A minibinder for the regulatory protein ArsR

The target is the regulatory protein ArsR from Bacteroidota, possibly just one domain of it. The binder is a helical miniprotein of 74 residues.

Target sequence: MTKTCIRVYADEQQIKQCKQDIEKVDEAIIRIARALNLAGNEVRLKMLFLLDKESKMCPCDLSDILGMTVPAISQHLRKLKDAGLVETNKVGQTIFYSISESNNLILNPIFKLLEPENESVL

Starting binder: GLELLKEVFEARWDIYENDEEYDEEEDAFFESNIEFAFLLDNLEYELEEEEGIDDKDELRAGMAEKIAEIIAAQ

This is the structural model for those sequences.
Amino acid sequence: MTKTCIRVYADEQQIKQCKQDIEKVDEAIIRIARALNLAGNEVRLKMLFLLDKESKMCPCDLSDILGMTVPAISQHLRKLKDAGLVETNKVGQTIFYSISESNNLILNPIFKLLEPENESVL
Amino acid sequence: GLELLKEVFEARWDIYENDEEYDEEEDAFFESNIEFAFLLDNLEYELEEEEGIDDKDELRAGMAEKIAEIIAAQ
């Protein structure tokens, strides 16, 4: 077979175990990778920071704060909602967005780095 | 008119379905029709949060049905 990799010895037991380890975490990796990809966008990270800090916000408030059009804000919020990073609650005719409680574990370390006392680590 | 509501929905859905970002022209189009965008946001909320729809194809079909109802009520 094609062998573009050169190695002296293949540790077949390590390879087998690592394949099994990946299978166990495959679904979790996919979800975490999507969340990190979405949070790795400057606009979406600012939005997540604001939603964490203020508990809930509407698209118009985010638009005013970030200097972006409401449609652009709504597009980002939709992507975050689809990935389960934010959730919605309607009050009257206004839809508010908040950080999803079920995904707080992924985002909390990021928000902790944004606290003033931890910014020097970045 | 209400044909524009359908145009806003279809354009917005196509971009969403392809996981794209709005370019300058698309952004201006949706901003010019922001009241329709808000209406669509509320319909999506009803279908997803009140009716429990979590399937993309099912959501699109439900949106099309609600838009048709709004048009018919004119």

The site on ArsR runs from T69, V70 and P71 along a helix bearing Q75 and the charged R78, K79, K81 and D82, then onto strands carrying T88, N89, K90 and I95. Every structure and outcome here reflects how a predictive model sees the interface, and none comes from an experiment. Each mutant of the binder is built on, and compared with, the best design so far, called the template.

Changing E to P at position 44 is predicted to diminish binding sharply. This glutamate lies in the third helix and forms a salt bridge with target R78. The mutant cannot be placed reliably on the target. Proline lacks the backbone NH needed for helical hydrogen bonding and probably distorts this helix. The template is unchanged.

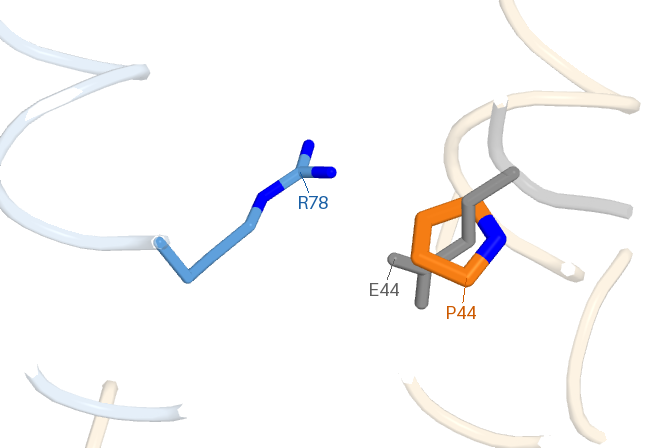
E to P at binder position 44, with the old side chain in gray, the new one in orange and target R78 in blue. Throughout, dashed lines are the polar contacts of just the one model drawn; the discussion ignores those that don't recur across predictions.

Together, A to F at position 37, F to M at position 38 and E to M at position 44 are predicted to boost binding. All lie in the third helix. Where alanine makes no lasting contact, F37 rests against target P71 and S74, while M38 gives up the contact with target V70. M44 trades the salt bridge for packing against target R78. Binder R12 and D41 gain hydrogen bonds to target S74, although binder E48 loses its salt bridge to target K81. An aromatic face suits a proline ring, but no single mutation can be given the credit. This mutant becomes the template.

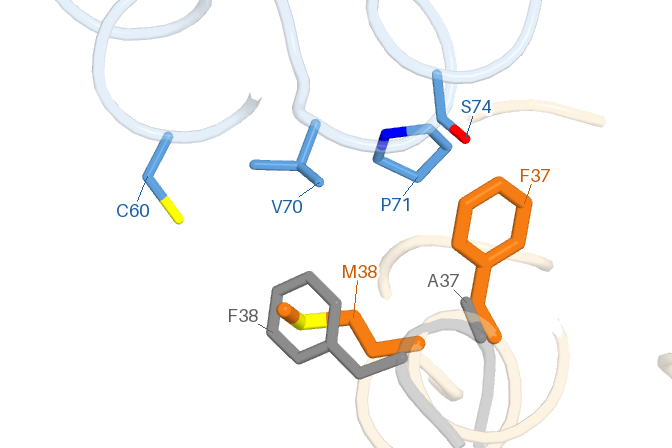
A to F at position 37 and F to M at position 38, with target C60, V70, P71 and S74.

A mutant combining I to Y at position 34, N to M at position 42 and E to W at position 49 is predicted to diminish binding greatly. Within the third helix, Y34 covers target V70 and P71 as isoleucine does. M42, however, loses a hydrogen bond to target K90, and W49 loses a salt bridge to target K81 and a hydrogen bond to target T88. Both merely graze the target, suggesting that polar bonds are surrendered for little packing in return. None of the three is kept.

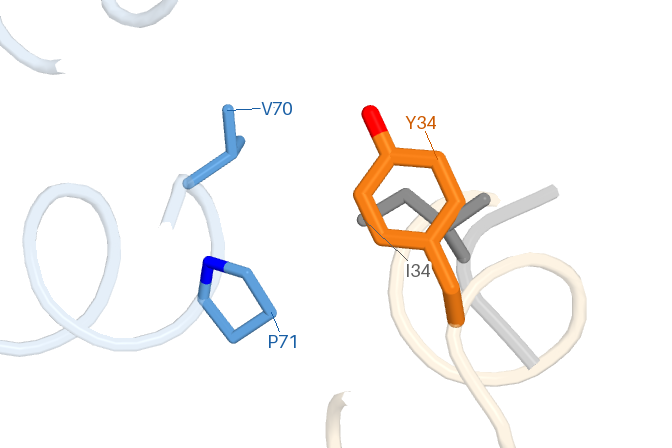
I to Y at position 34, beside target V70 and P71.

The mutation F to E at position 36 is predicted to boost binding. Neither residue at this third-helix position makes steady contact with ArsR, so the contacts do not explain the gain. Glutamate may suit a solvent-facing position better, or complement the site's positive charge from a distance. E36 joins the template.

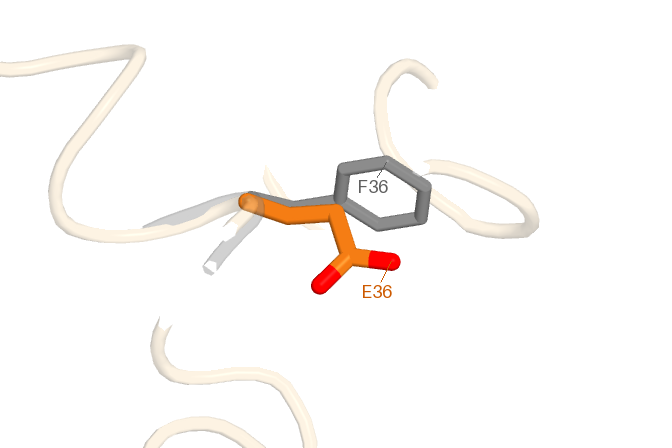
F to E at position 36, with no target residue near enough to draw.

Changing D to G at position 19 is predicted to diminish binding. The aspartate reaches from a binder loop to form a salt bridge with target K79, whereas glycine offers only a backbone hydrogen bond. Binder E21 and Y22 gain packing against target H76 and A72, respectively, but the missing charge and a more flexible loop probably outweigh this. The template keeps D19.

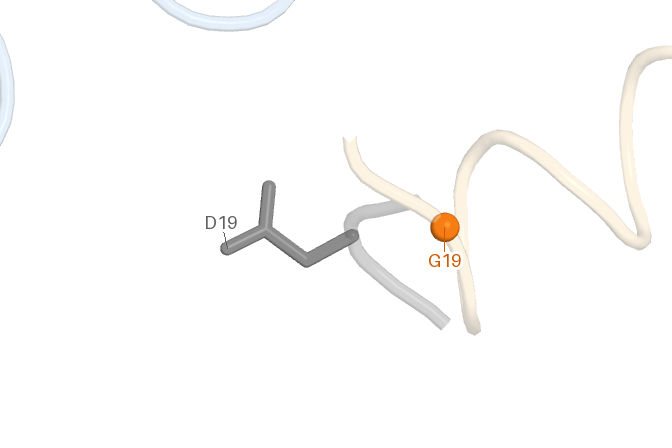
D to G at position 19, with the old binder overlaid on the new pose and no target residue near enough to draw.

With N to Q at position 42, predicted binding is essentially unchanged. In the current template, this third-helix asparagine only brushes target K90, Q93 and I95. The longer glutamine forms hydrogen bonds to target K90 and the backbone of Q93. Such bonds may earn little because they replace bonds to water and restrain a flexible side chain. N42 stays.

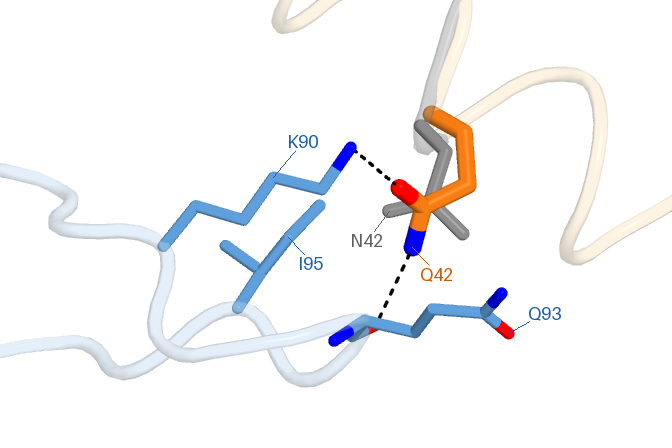
N to Q at position 42, with target K90, Q93 and I95.

Three mutations, E to Q at position 31, L to A at position 39 and I to V at position 70, are jointly predicted to diminish binding. In the second helix, Q31 preserves the packing against target T69 and P71. Binder positions 39 and 70, in the third and fourth helices, have no stable target contact before or after. Shrinking them may loosen the binder's own core. Binder R12 also loses its bond to target S74. The mutant is set aside.

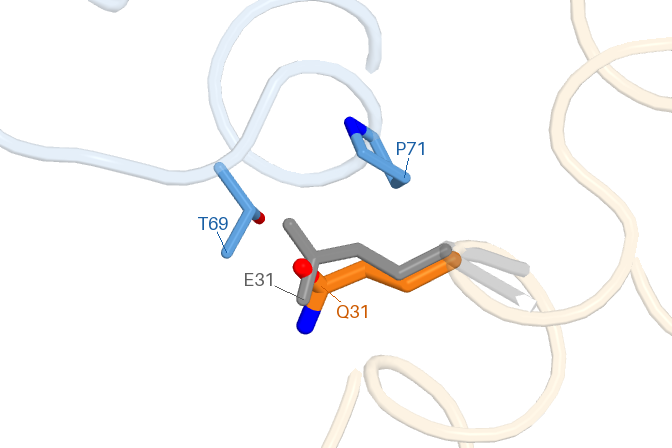
E to Q at position 31, with target T69 and P71.

Mutating F to M at position 37 is predicted to diminish binding steeply. Phenylalanine lies against target P71 and S74, whereas methionine meets V70 and P71. Binder R12 releases target S74, and the backbones of binder E20 and Y22 release target Q75, while new salt bridges form with target R34 and R44. The rigid ring may seat the binder in a way that flexible methionine cannot. F37 remains.

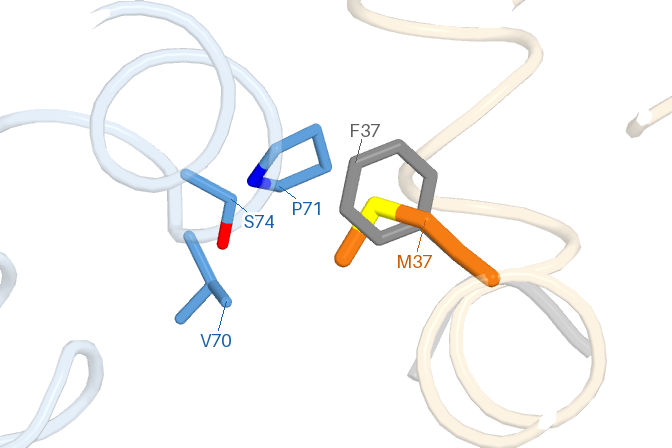
F to M at position 37, with target V70, P71 and S74.

The charge reversal E to K at position 48 is predicted to diminish binding severely. This third-helix glutamate pairs with target R78 but also lies near the like charge of target D82. Lysine pairs with D82 instead, and other contacts disappear: binder Y16 packing against target D82, binder D19 pairing with target K79, and binder M44 resting on target R78. With so many basic residues on this target helix, an acid appears to fit better despite its unfavorable neighbor. E48 is retained.

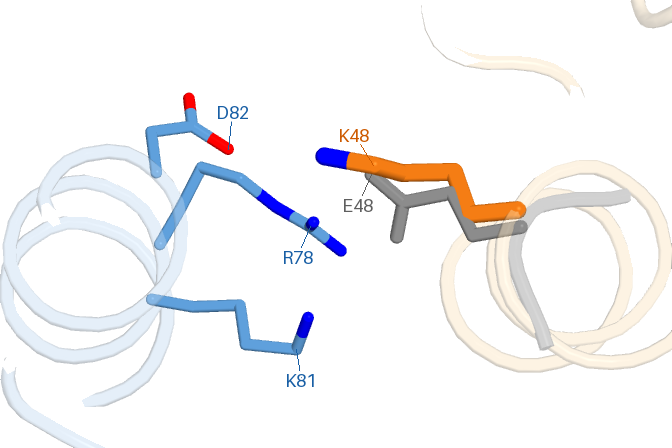
E to K at position 48, with target R78, K81 and D82.

Changing D to L at position 27 makes little difference to predicted binding. In the second helix, aspartate touches target T69 and hydrogen-bonds to it, whereas leucine lies against target P71 and A72. The bond from binder R12 to target S74 also disappears. New nonpolar contact may roughly balance the polar losses, and the template stands.

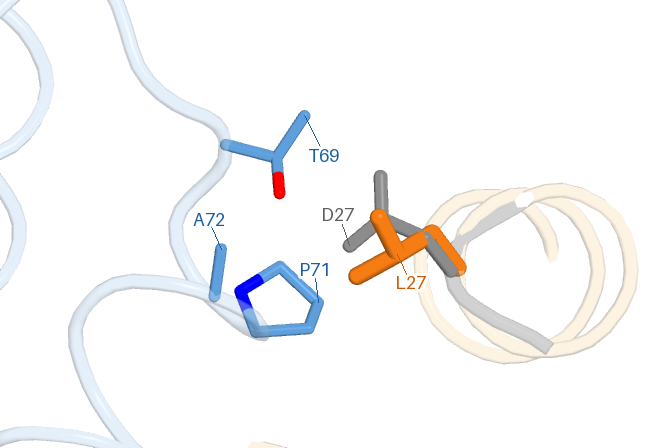
D to L at position 27, with target T69, P71 and A72.

The combination of E to L at position 20, E to S at position 26 and E to Q at position 31 leaves predicted binding about level. Binder loop residue 20 bonds to target Q75 through its backbone, which leucine can do too. In the second helix, position 26 makes no lasting contact either way, and Q31 keeps its packing. Binder R12 again loses its bond to target S74. These mutations are not carried forward.

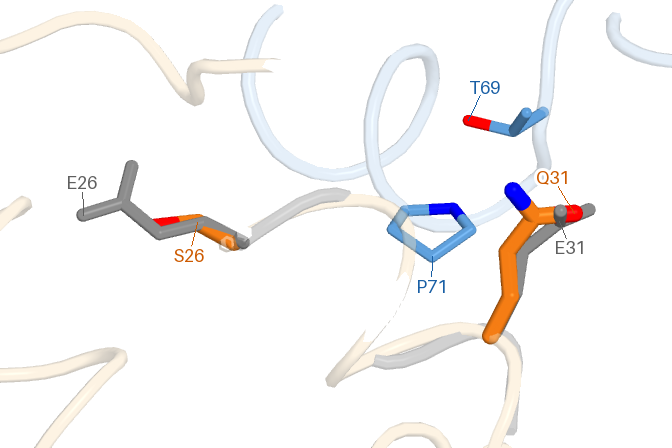
E to Q at position 31 and E to S at position 26, with target T69 and P71.

When E to L at position 20 and E to Q at position 31 come with I to L at position 34, predicted binding holds steady. L20 and Q31 behave as before, and binder R12 lets go of target S74. L34 covers target V70 and P71 just as isoleucine does, suggesting that this patch accepts either aliphatic shape. The template is kept.

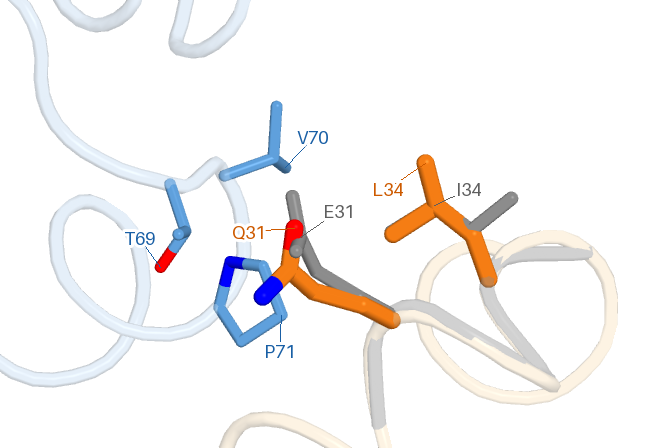
E to Q at position 31 and I to L at position 34, with target T69, V70 and P71.

The mutation Y to K at position 16 is predicted to diminish binding. This first-helix tyrosine lies across target R78 and D82 and hydrogen-bonds to D82. Lysine still touches R78 and forms a salt bridge with D82, but binder R12 and D41 both lose their bonds to target S74. A broad, uncharged ring probably suits this pair better than a positive charge beside arginine. Y16 stays.

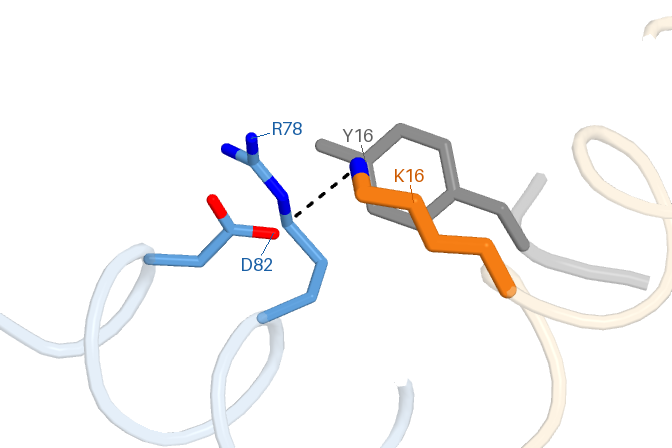
Y to K at position 16, with target R78 and D82.

Combining R to G at position 12, Y to I at position 22 and F to Y at position 37 is predicted to diminish binding greatly. Glycine in the first helix forfeits the bond to target S74. In the loop, I22 exchanges target P71 for A72, and the backbone bonds to target Q75 vanish. Y37 keeps its packing and adds hydrogen bonds to target S74 and Q75. The loop appears to shift, though the responsible mutation cannot be singled out. All three are dropped.

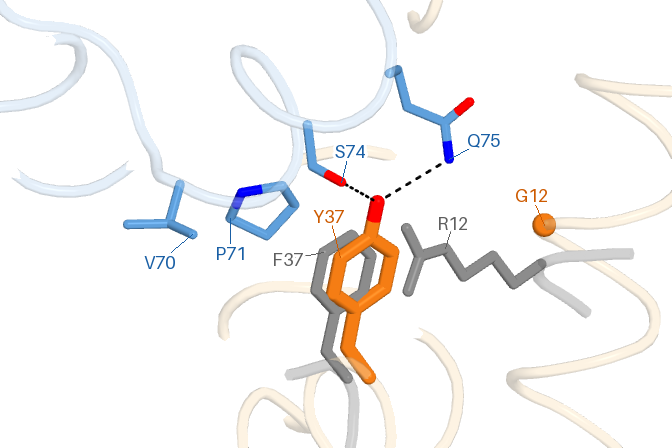
F to Y at position 37 and R to G at position 12, with target V70, P71, S74 and Q75.

With E to L at position 20, E to Q at position 31 and K to L at position 56, predicted binding hardly moves. L20 and Q31 preserve the template's contacts, and fourth-helix position 56 has no lasting contact to lose and gains none. The template is unchanged.

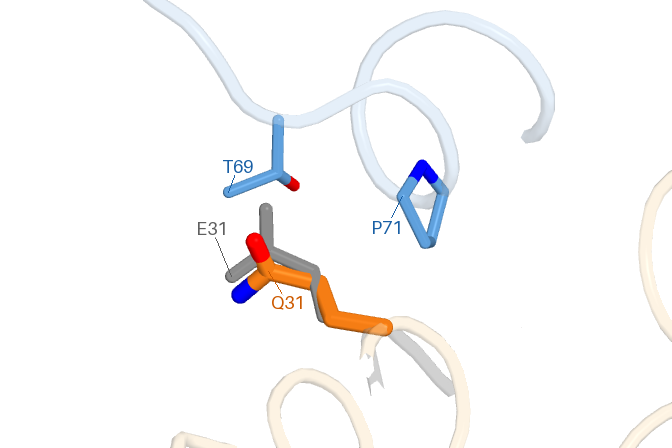
E to Q at position 31, with target T69 and P71.

Together, E to D at position 21, Y to L at position 22 and D to S at position 27 are predicted to diminish binding. Where glutamate only skims the target, loop residue D21 forms salt bridges with target R44 and K79. Yet L22 loses the backbone bond to target Q75, S27 loses the bond to target T69, and binder Y16 leaves target D82. The new charge pairs apparently fail to compensate, and the mutant is discarded.

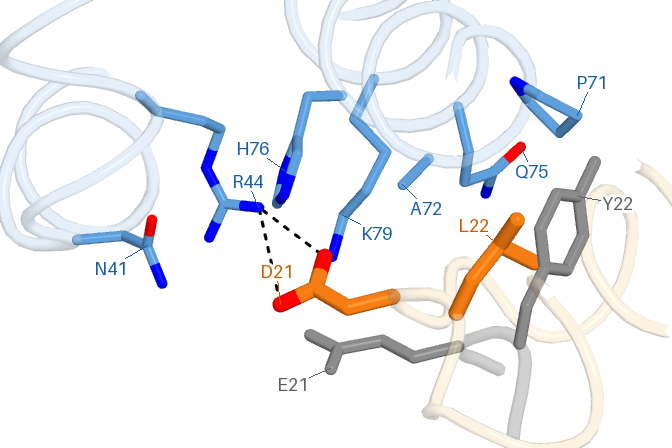
Y to L at position 22 and E to D at position 21, with target R44, P71, A72, Q75, H76 and K79.

The best design therefore carries E36, F37, M38 and M44, which together are predicted to boost binding greatly over the start.

Final binder: GLELLKEVFEARWDIYENDEEYDEEEDAFFESNIEEFMLLDNLMYELEEEEGIDDKDELRAGMAEKIAEIIAAQ

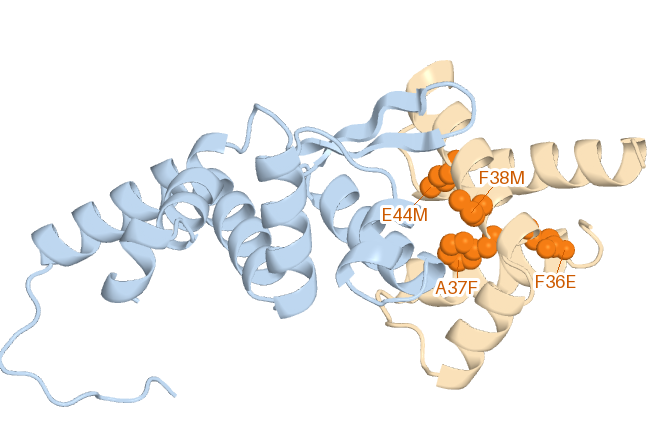
The final complex, with the target pale blue, the binder pale orange and the mutated side chains as orange spheres.

The predictions favor a nonpolar cover for target V70 and P71, built from binder Y22, F30, isoleucine or leucine at position 34, and especially the ring of F37. Along the charged target helix, they favor acids at binder positions 19 and 48 and tyrosine at 16. Binder Y45 and E49 engage the strands, though neither is tested alone, and away from the interface glutamate is preferred to phenylalanine at binder position 36. They disfavor proline in the third helix, lysine beside target R78, and changes that break the loop's backbone bonds to target Q75, even when new salt bridges appear in exchange.